The target is TssJ, a type VI secretion system lipoprotein from Elioraea.

Target sequence: MTARREAAPGRRLVLASLGAALVAAAGQPPPPVVDLTVQIGPNVNPGVDGRPLPVAVKLYLLTAAGRFQAADVFALIEREAATLGAELIASEQIVFEPGQTRQITREADGRTRFLGAAVLFRDIDRAQWKSIAPVASTGVTRLRLTADRLESALNPA

Starting nanobody, numbered sequentially along its chain: QVQLVESGGGLVRTGGSLRLSCAASGSIYLILRMKWYRQAPGLQREWIATIRYNGSTTYASSVEGRFTGSRENEETVYLYLNNLEPEDTAVYYCEVFDGFSGKSYWGQGTQVTVSS

The predicted pose of the binder on its target:
Amino acid sequence: MTARREAAPGRRLVLASLGAALVAAAGQPPPPVVDLTVQIGPNVNPGVDGRPLPVAVKLYLLTAAGRFQAADVFALIEREAATLGAELIASEQIVFEPGQTRQITREADGRTRFLGAAVLFRDIDRAQWKSIAPVASTGVTRLRLTADRLESALNPA
Amino acid sequence: QVQLVESGGGLVRTGGSLRLSCAASGSIYLILRMKWYRQAPGLQREWIATIRYNGSTTYASSVEGRFTGSRENEETVYLYLNNLEPEDTAVYYCEVFDGFSGKSYWGQGTQVTVSS
């Protein structure tokens, strides 16, 4: 939240009563923000009996797309640092239940240009498990990751 | 949770062969690779083979050409031990990396004894 006016330390916390608009100080721009909706379908990640199962999702903040796009699931998950090298800024793994929708908001490093997603389906060889989307260098990038059955997609929200 | 069970060990004469298996079970997992290790009495555990989810394999030089790993399915791998010698006597362990949990798991081991 960088919209608040800061003229002196105390004033940042106190007042809008004078109607003055906050002006960002010259200097560093505010960090980009990724606002991700993860929408997991009710039939996601079917087991051997066809029953939906929980699924792990690994999210990657990246400076560039190339290494992520070239990598297989083994390289991304077990050999992450060697695989992604300097393109990797940060990663995070989260488990989702069938039918779950979550909102995930992250301030991202200013070098961030992509969000990669790996949806770790049990039947990974038959799944559309990997997706990537650009992240704007300033402001809020709104994305939606959907996953159901063995398919996933990452799109503008 | 992944549970691992090794099997197929036993007593065999020099020059003989065995097939070891490592079978995974549990409610949910994604096994990205399995490794085989062995440990002889009084020695450090030695890596001997890696079998990846796509079936590709790599081997330690001490066993290359004699041992062959294969992936049966998403739950089970085999290790074929051929031309066994007394120095191959050890407890053989499998270790897996589970992509769902992000953790590694070990089996209990299976004993291989090679007699002269």

All structures and binding outcomes here come from computational prediction, not measurement.

Here is what p.Gly99Ala does to this binder: it raises predicted affinity. Position 99, in CDR3, makes a backbone hydrogen bond to target Gln93 with either residue, while binder Tyr53 loses its packing against target Asp72. These contacts do not explain the gain. Alanine allows fewer backbone conformations than glycine, so it may steady the loop at little cost in space. This candidate becomes the incumbent, the design to beat.

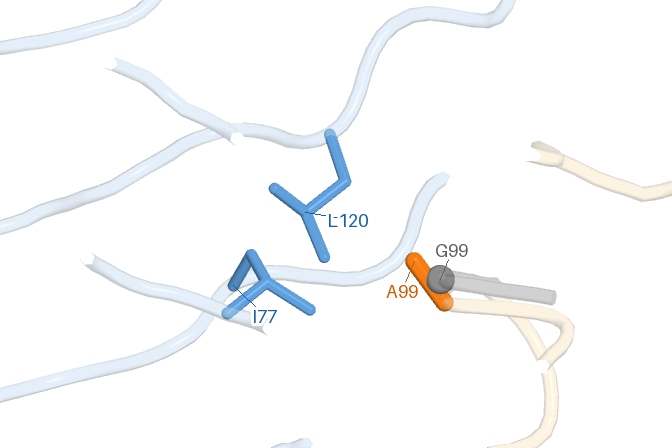
The p.Gly99Ala substitution near target Ile77 and Leu120, with the old side chain in gray, the new one in orange and target residues in blue. The close-ups each come from a single predicted structure, whose polar contacts are dashed; the description keeps to bonds found in a majority of the models.

The substitution p.Tyr29His appears inconsequential for predicted binding. This CDR1 position only grazes target Arg122, before and after. One polar aromatic ring seems to serve as well as another at the edge of the interface, and the incumbent stays.

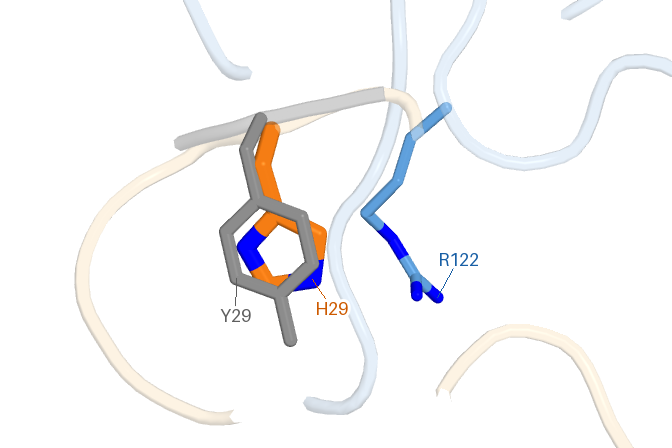
The p.Tyr29His substitution with target Arg122.

Carrying p.Tyr29Asn, the binder is predicted to be weaker than the incumbent. Asparagine also just brushes target Arg122, but neighboring binder Ile28 loses contact with target Leu53. Since histidine is tolerated, a ring at position 29 may help hold CDR1 in shape. Tyrosine is kept.

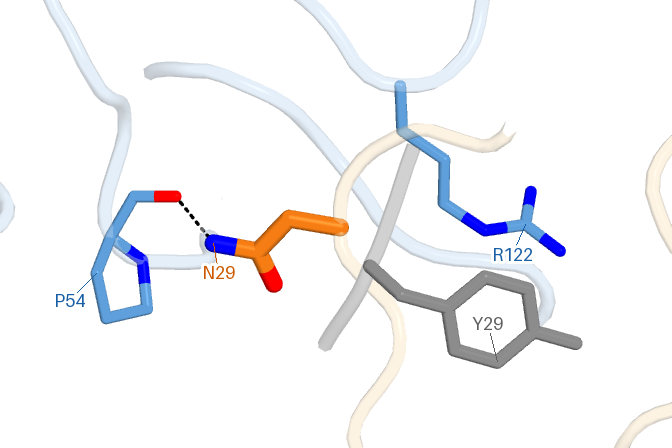
The p.Tyr29Asn substitution with target Pro54 and Arg122.

Against the incumbent, p.Ala99Tyr is computed to bind far more weakly. Alanine supports the backbone hydrogen bond to target Gln93, whereas tyrosine yields no reliable model of the complex. With glycine and alanine both accommodated, the likely explanation is that a large ring does not fit. Alanine remains.

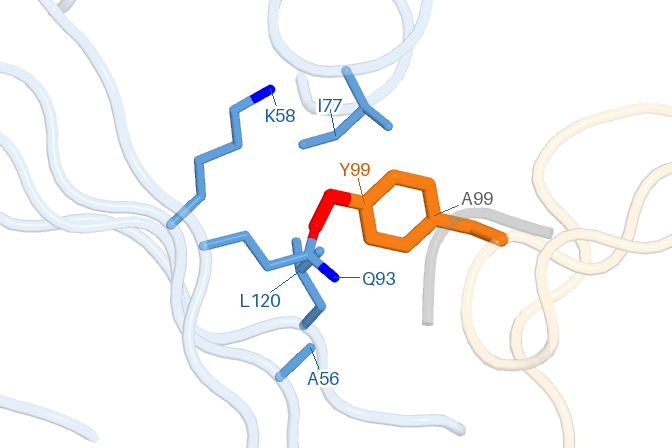
The p.Ala99Tyr substitution with target Ala56, Lys58, Ile77, Gln93 and Leu120.

The short version for p.Tyr29His, p.Arg33Ser and p.Ser56Ala together: better predicted binding. In CDR1, Arg33 packs against target Phe74 and forms a salt bridge with target Glu78, both helical residues. Serine keeps the packing and offers Glu78 a hydrogen bond, while binder Lys35 takes over the salt bridge. Binder Tyr53 regains its packing with target Asp72, and binder Arg52 no longer lies near the similarly charged target Arg79.

His29 still grazes target Arg122, and position 56, in CDR2, has no consistent target contact either way. Shortening residue 33 may let Lys35 reach the acid, but neither that substitution nor p.Ser56Ala is tested alone, so the credit belongs to the set. All three enter the incumbent.

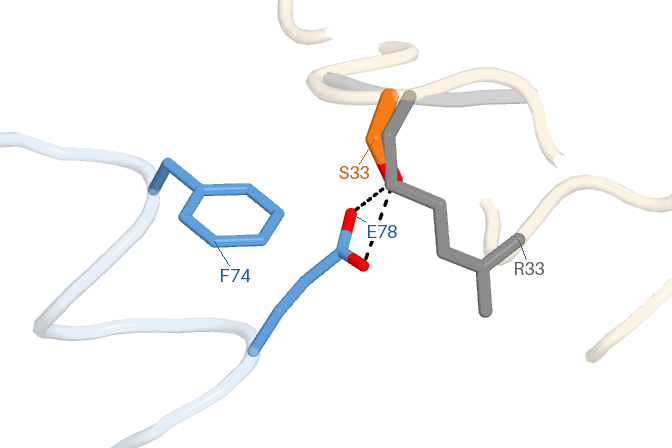
The p.Arg33Ser substitution with target Phe74 and Glu78.

Next come p.Leu30Gln, p.Tyr53Ile and p.Phe97His, and the predicted call is greatly reduced binding. In CDR1, Leu30 lies against target Leu120, Arg122 and Ile124. Glutamine keeps Arg122 and hydrogen-bonds to the backbone of target Phe121, but gives up the hydrophobic partners. In CDR2, Tyr53 hydrogen-bonds to target Asp72 and packs against Asp72, Val73 and Phe74, of which isoleucine retains only Phe74. In CDR3, histidine scarcely reaches target Ile77 and Glu78, which Phe97 covers.

Binder Glu74 gains a salt bridge to target Arg122, but the Lys35 bridge and Ser33 packing are lost, and binder Arg52 again approaches target Arg79. New polar bonds apparently cannot repay so much lost packing, though no single substitution can be blamed. The incumbent holds.

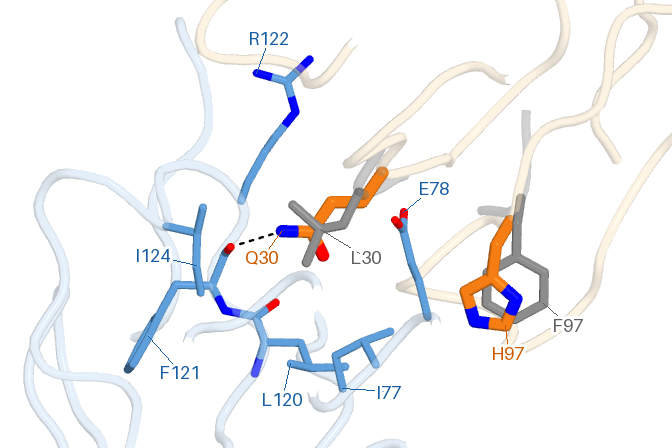
The p.Leu30Gln and p.Phe97His substitutions with target Ile77, Glu78, Leu120, Phe121, Arg122 and Ile124.

Here is what p.His29Val, p.Ser33Phe and p.Phe100Trp jointly do: they sharply lower predicted affinity. No trustworthy pose emerges, so there are no new contacts to read. Valine removes the ring at 29, and phenylalanine removes the hydroxyl that suits target Glu78. Tryptophan enlarges CDR3 residue 100, where phenylalanine rests on target Pro54, Val55, Ala56 and Val95. Crowding is plausible, but the effects cannot be separated, and none of these substitutions is kept.

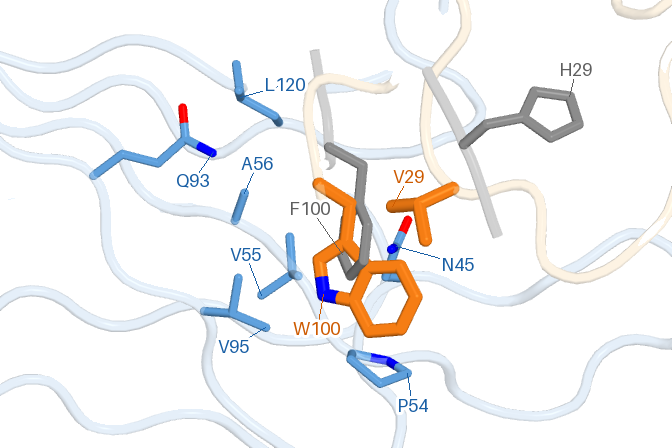
The p.Phe100Trp and p.His29Val substitutions with target Asn45, Pro54, Val55, Ala56, Gln93, Val95 and Leu120.

By prediction, p.Gly102Ala appears beneficial to binding. Glycine at this CDR3 position has no stable target contact, and alanine lightly touches target Gln93. Meanwhile, binder Tyr53 loses both its hydrogen bond and its packing with target Asp72, suggesting that this interaction is dispensable. So faint a new contact hardly explains the gain; as at position 99, a less flexible loop may be responsible. This candidate is the new incumbent.

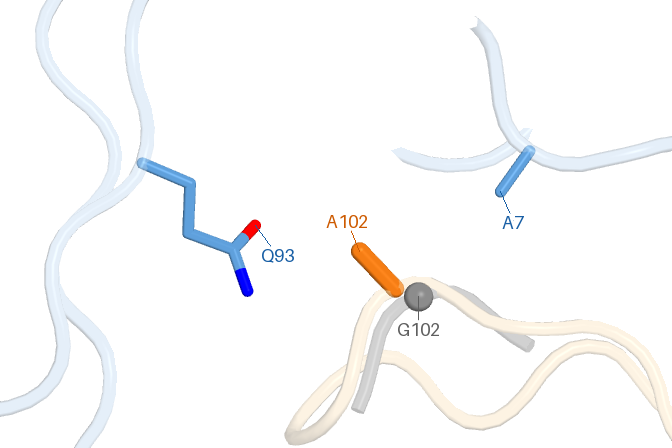
The p.Gly102Ala substitution with target Ala7 and Gln93.

Carrying p.Phe100Val, the binder is expected to be weaker than the incumbent. Phe100 now packs against target Pro54, Val55 and Val95, a nonpolar patch formed by strands and an adjoining loop. Valine keeps the backbone hydrogen bond to target Gln93 but loses this packing. The pose moves, and binder Ile28 leaves target Leu53. Valine is hydrophobic but probably too short, so phenylalanine stays.

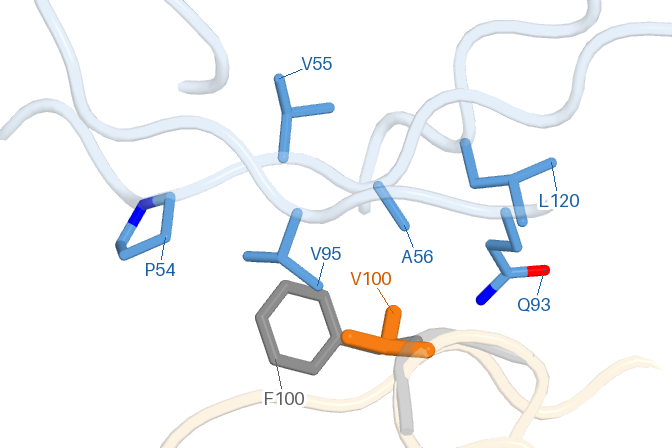
The p.Phe100Val substitution with target Pro54, Val55, Ala56, Gln93, Val95 and Leu120.

Set against the incumbent, p.Phe100Lys is far weaker in predicted binding. No credible pose is found for this candidate. Lysine has the length valine lacks, but bringing its charge onto a nonpolar patch would mean shedding water with little in return. That is a likely reason for the larger penalty, and the incumbent is unchanged.

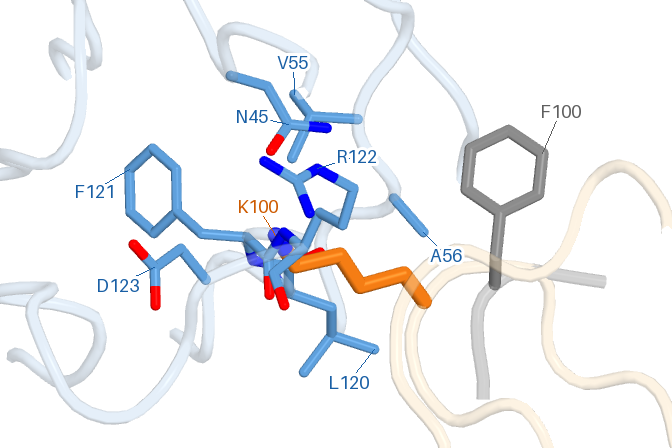
The p.Phe100Lys variant laid onto the incumbent's pose, with target Asn45, Val55, Ala56, Leu120, Phe121, Arg122 and Asp123.

The short version for p.Arg52Trp: much worse predicted binding. Both side chains at this CDR2 position pack against target Phe74, but with tryptophan the binder is displaced and its Tyr53 loses contact with Phe74. A rigid, bulky ring may disturb its neighbor where flexible arginine adapts. Arginine is retained.

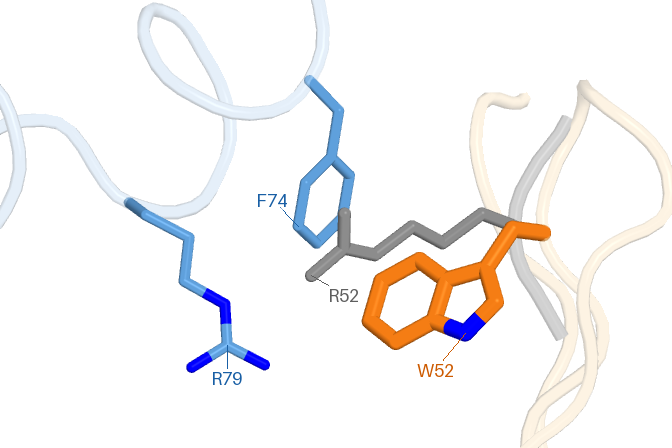
The p.Arg52Trp substitution with target Phe74 and Arg79.

For p.Leu32Pro, p.Tyr53Val and p.Lys103Met together, the predicted call is a steep fall in binding. In CDR1, Leu32 rests on target Val73, Phe74 and Ile77; proline trades Val73 for Glu78 and also constrains the backbone. Tyr53 reaches target Val73, Phe74 and Asp125, whereas valine meets only target Ile124. Position 103, in CDR3, makes no lasting contact with either residue.

In the altered pose, binder Ser33 gains a backbone hydrogen bond to target Glu78 and binder Arg52 a salt bridge to target Asp72, while binder Glu74 nears another acid, target Asp123. Poorer coverage of the helix may outweigh the new bonds, but the blame is shared. The incumbent stands.

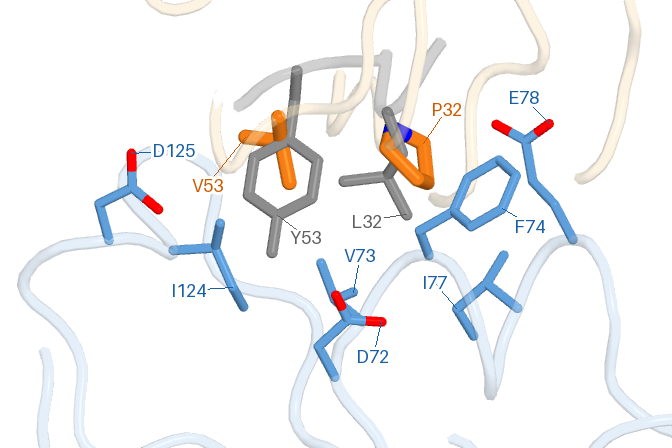
The p.Leu32Pro and p.Tyr53Val substitutions with target Asp72, Val73, Phe74, Ile77, Glu78, Ile124 and Asp125.

Here is what p.Phe100Leu does: it lowers predicted affinity. Leucine preserves the backbone hydrogen bond to target Gln93 and packs against target Val55, Ala56 and Val95, but misses Pro54. The binder resettles, and its Ile28 also loses Pro54. Taken with valine and lysine, this suggests that the patch prefers a broad, flat hydrophobic ring. Phe100 remains.

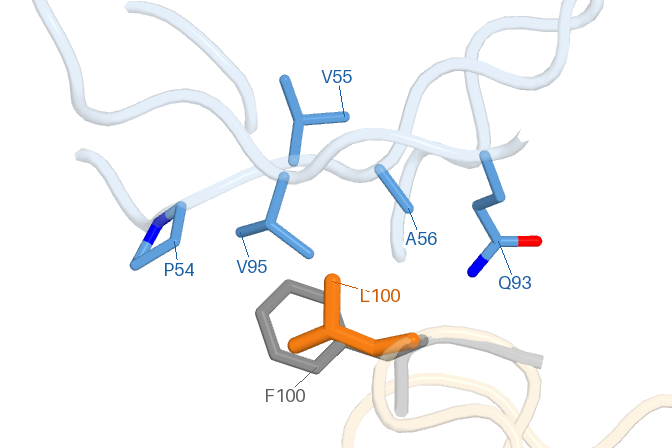
The p.Phe100Leu substitution with target Pro54, Val55, Ala56, Gln93 and Val95.

The combination of p.Ser33Tyr, p.Arg52Ala and p.Tyr53Phe appears severely detrimental to predicted binding. Tyr33 packs against target Glu78 but lacks serine's hydrogen bond and its contact with target Phe74. Ala52 still touches Phe74, while Phe53 keeps Phe74 and loses target Val73 and Asp125. The pose changes, separating binder Ile28 from target Leu53 and binder Phe97 from target Glu78. Bulk at 33 may push the binder aside, although this candidate cannot isolate the cause. It is set aside.

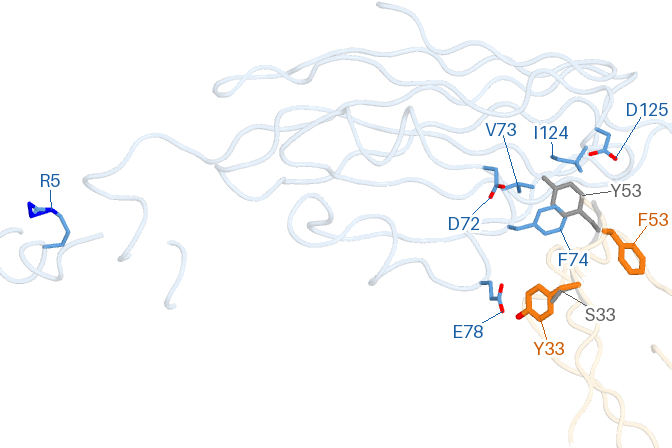
The p.Tyr53Phe and p.Ser33Tyr substitutions with target Arg5, Asp72, Val73, Phe74, Glu78, Ile124 and Asp125.

Carrying p.Phe97Trp, the binder is modelled as far weaker than the incumbent. Phenylalanine packs against target Ile77 and Glu78, but tryptophan keeps only Glu78. Binder Leu32 gains contact with Glu78 as the pose slides, yet the Lys35 salt bridge breaks and binder Ile28 loses target Leu53 and Pro54. The larger ring seems to unseat the wider interface, and Phe97 stays.

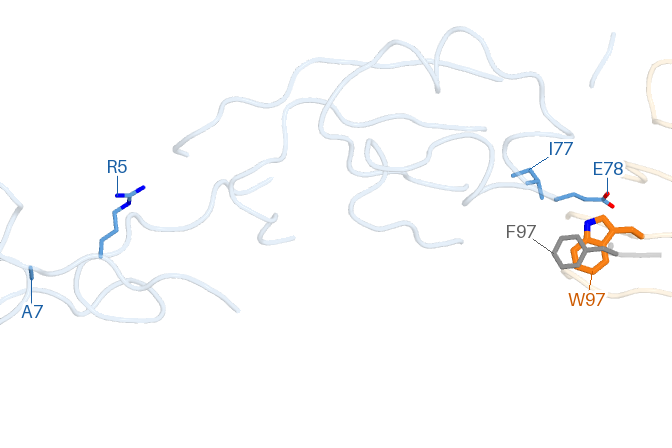
The p.Phe97Trp substitution with target Arg5, Ala7, Ile77 and Glu78.

The best design overall carries p.Tyr29His, p.Arg33Ser, p.Ser56Ala, p.Gly99Ala and p.Gly102Ala. It is predicted to bind far better than the starting nanobody, with a confidently modelled interface.

Final sequence: QVQLVESGGGLVRTGGSLRLSCAASGSIHLILSMKWYRQAPGLQREWIATIRYNGATTYASSVEGRFTGSRENEETVYLYLNNLEPEDTAVYYCEVFDAFSAKSYWGQGTQVTVSS

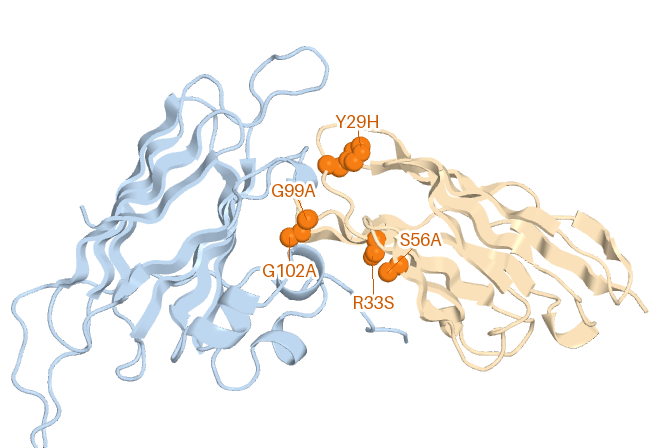
The final complex, with the target in pale blue, the binder in pale orange and side chains that differ from the start as orange spheres.

The predictions favor a binder that covers the target's helical Val73, Phe74 and Ile77 with hydrophobic and aromatic side chains, here Leu32, Tyr53 and Phe97, with flexible Arg52 alongside. Target Glu78 is well served by small, polar Ser33 and positive Lys35. The patch at target Pro54, Val55 and Val95 favors phenylalanine at 100, with backbone hydrogen bonds from binder residues 99 and 100 to target Gln93. Aliphatic Ile28 covers target Leu53 and Pro54, and Leu30 covers target Leu120 and Ile124. Alanine is preferred to glycine at 99 and 102, and tyrosine or histidine to asparagine at 29.

The predictions disfavor tryptophan at 52 or 97, tyrosine at 99, and lysine or smaller aliphatic residues at 100. Aromatics at 33 and replacements for Leu30, Leu32 or Tyr53 also fare badly, although only combinations test them. Across these candidates, the modelled target rewards small adjustments that preserve its hydrophobic contacts.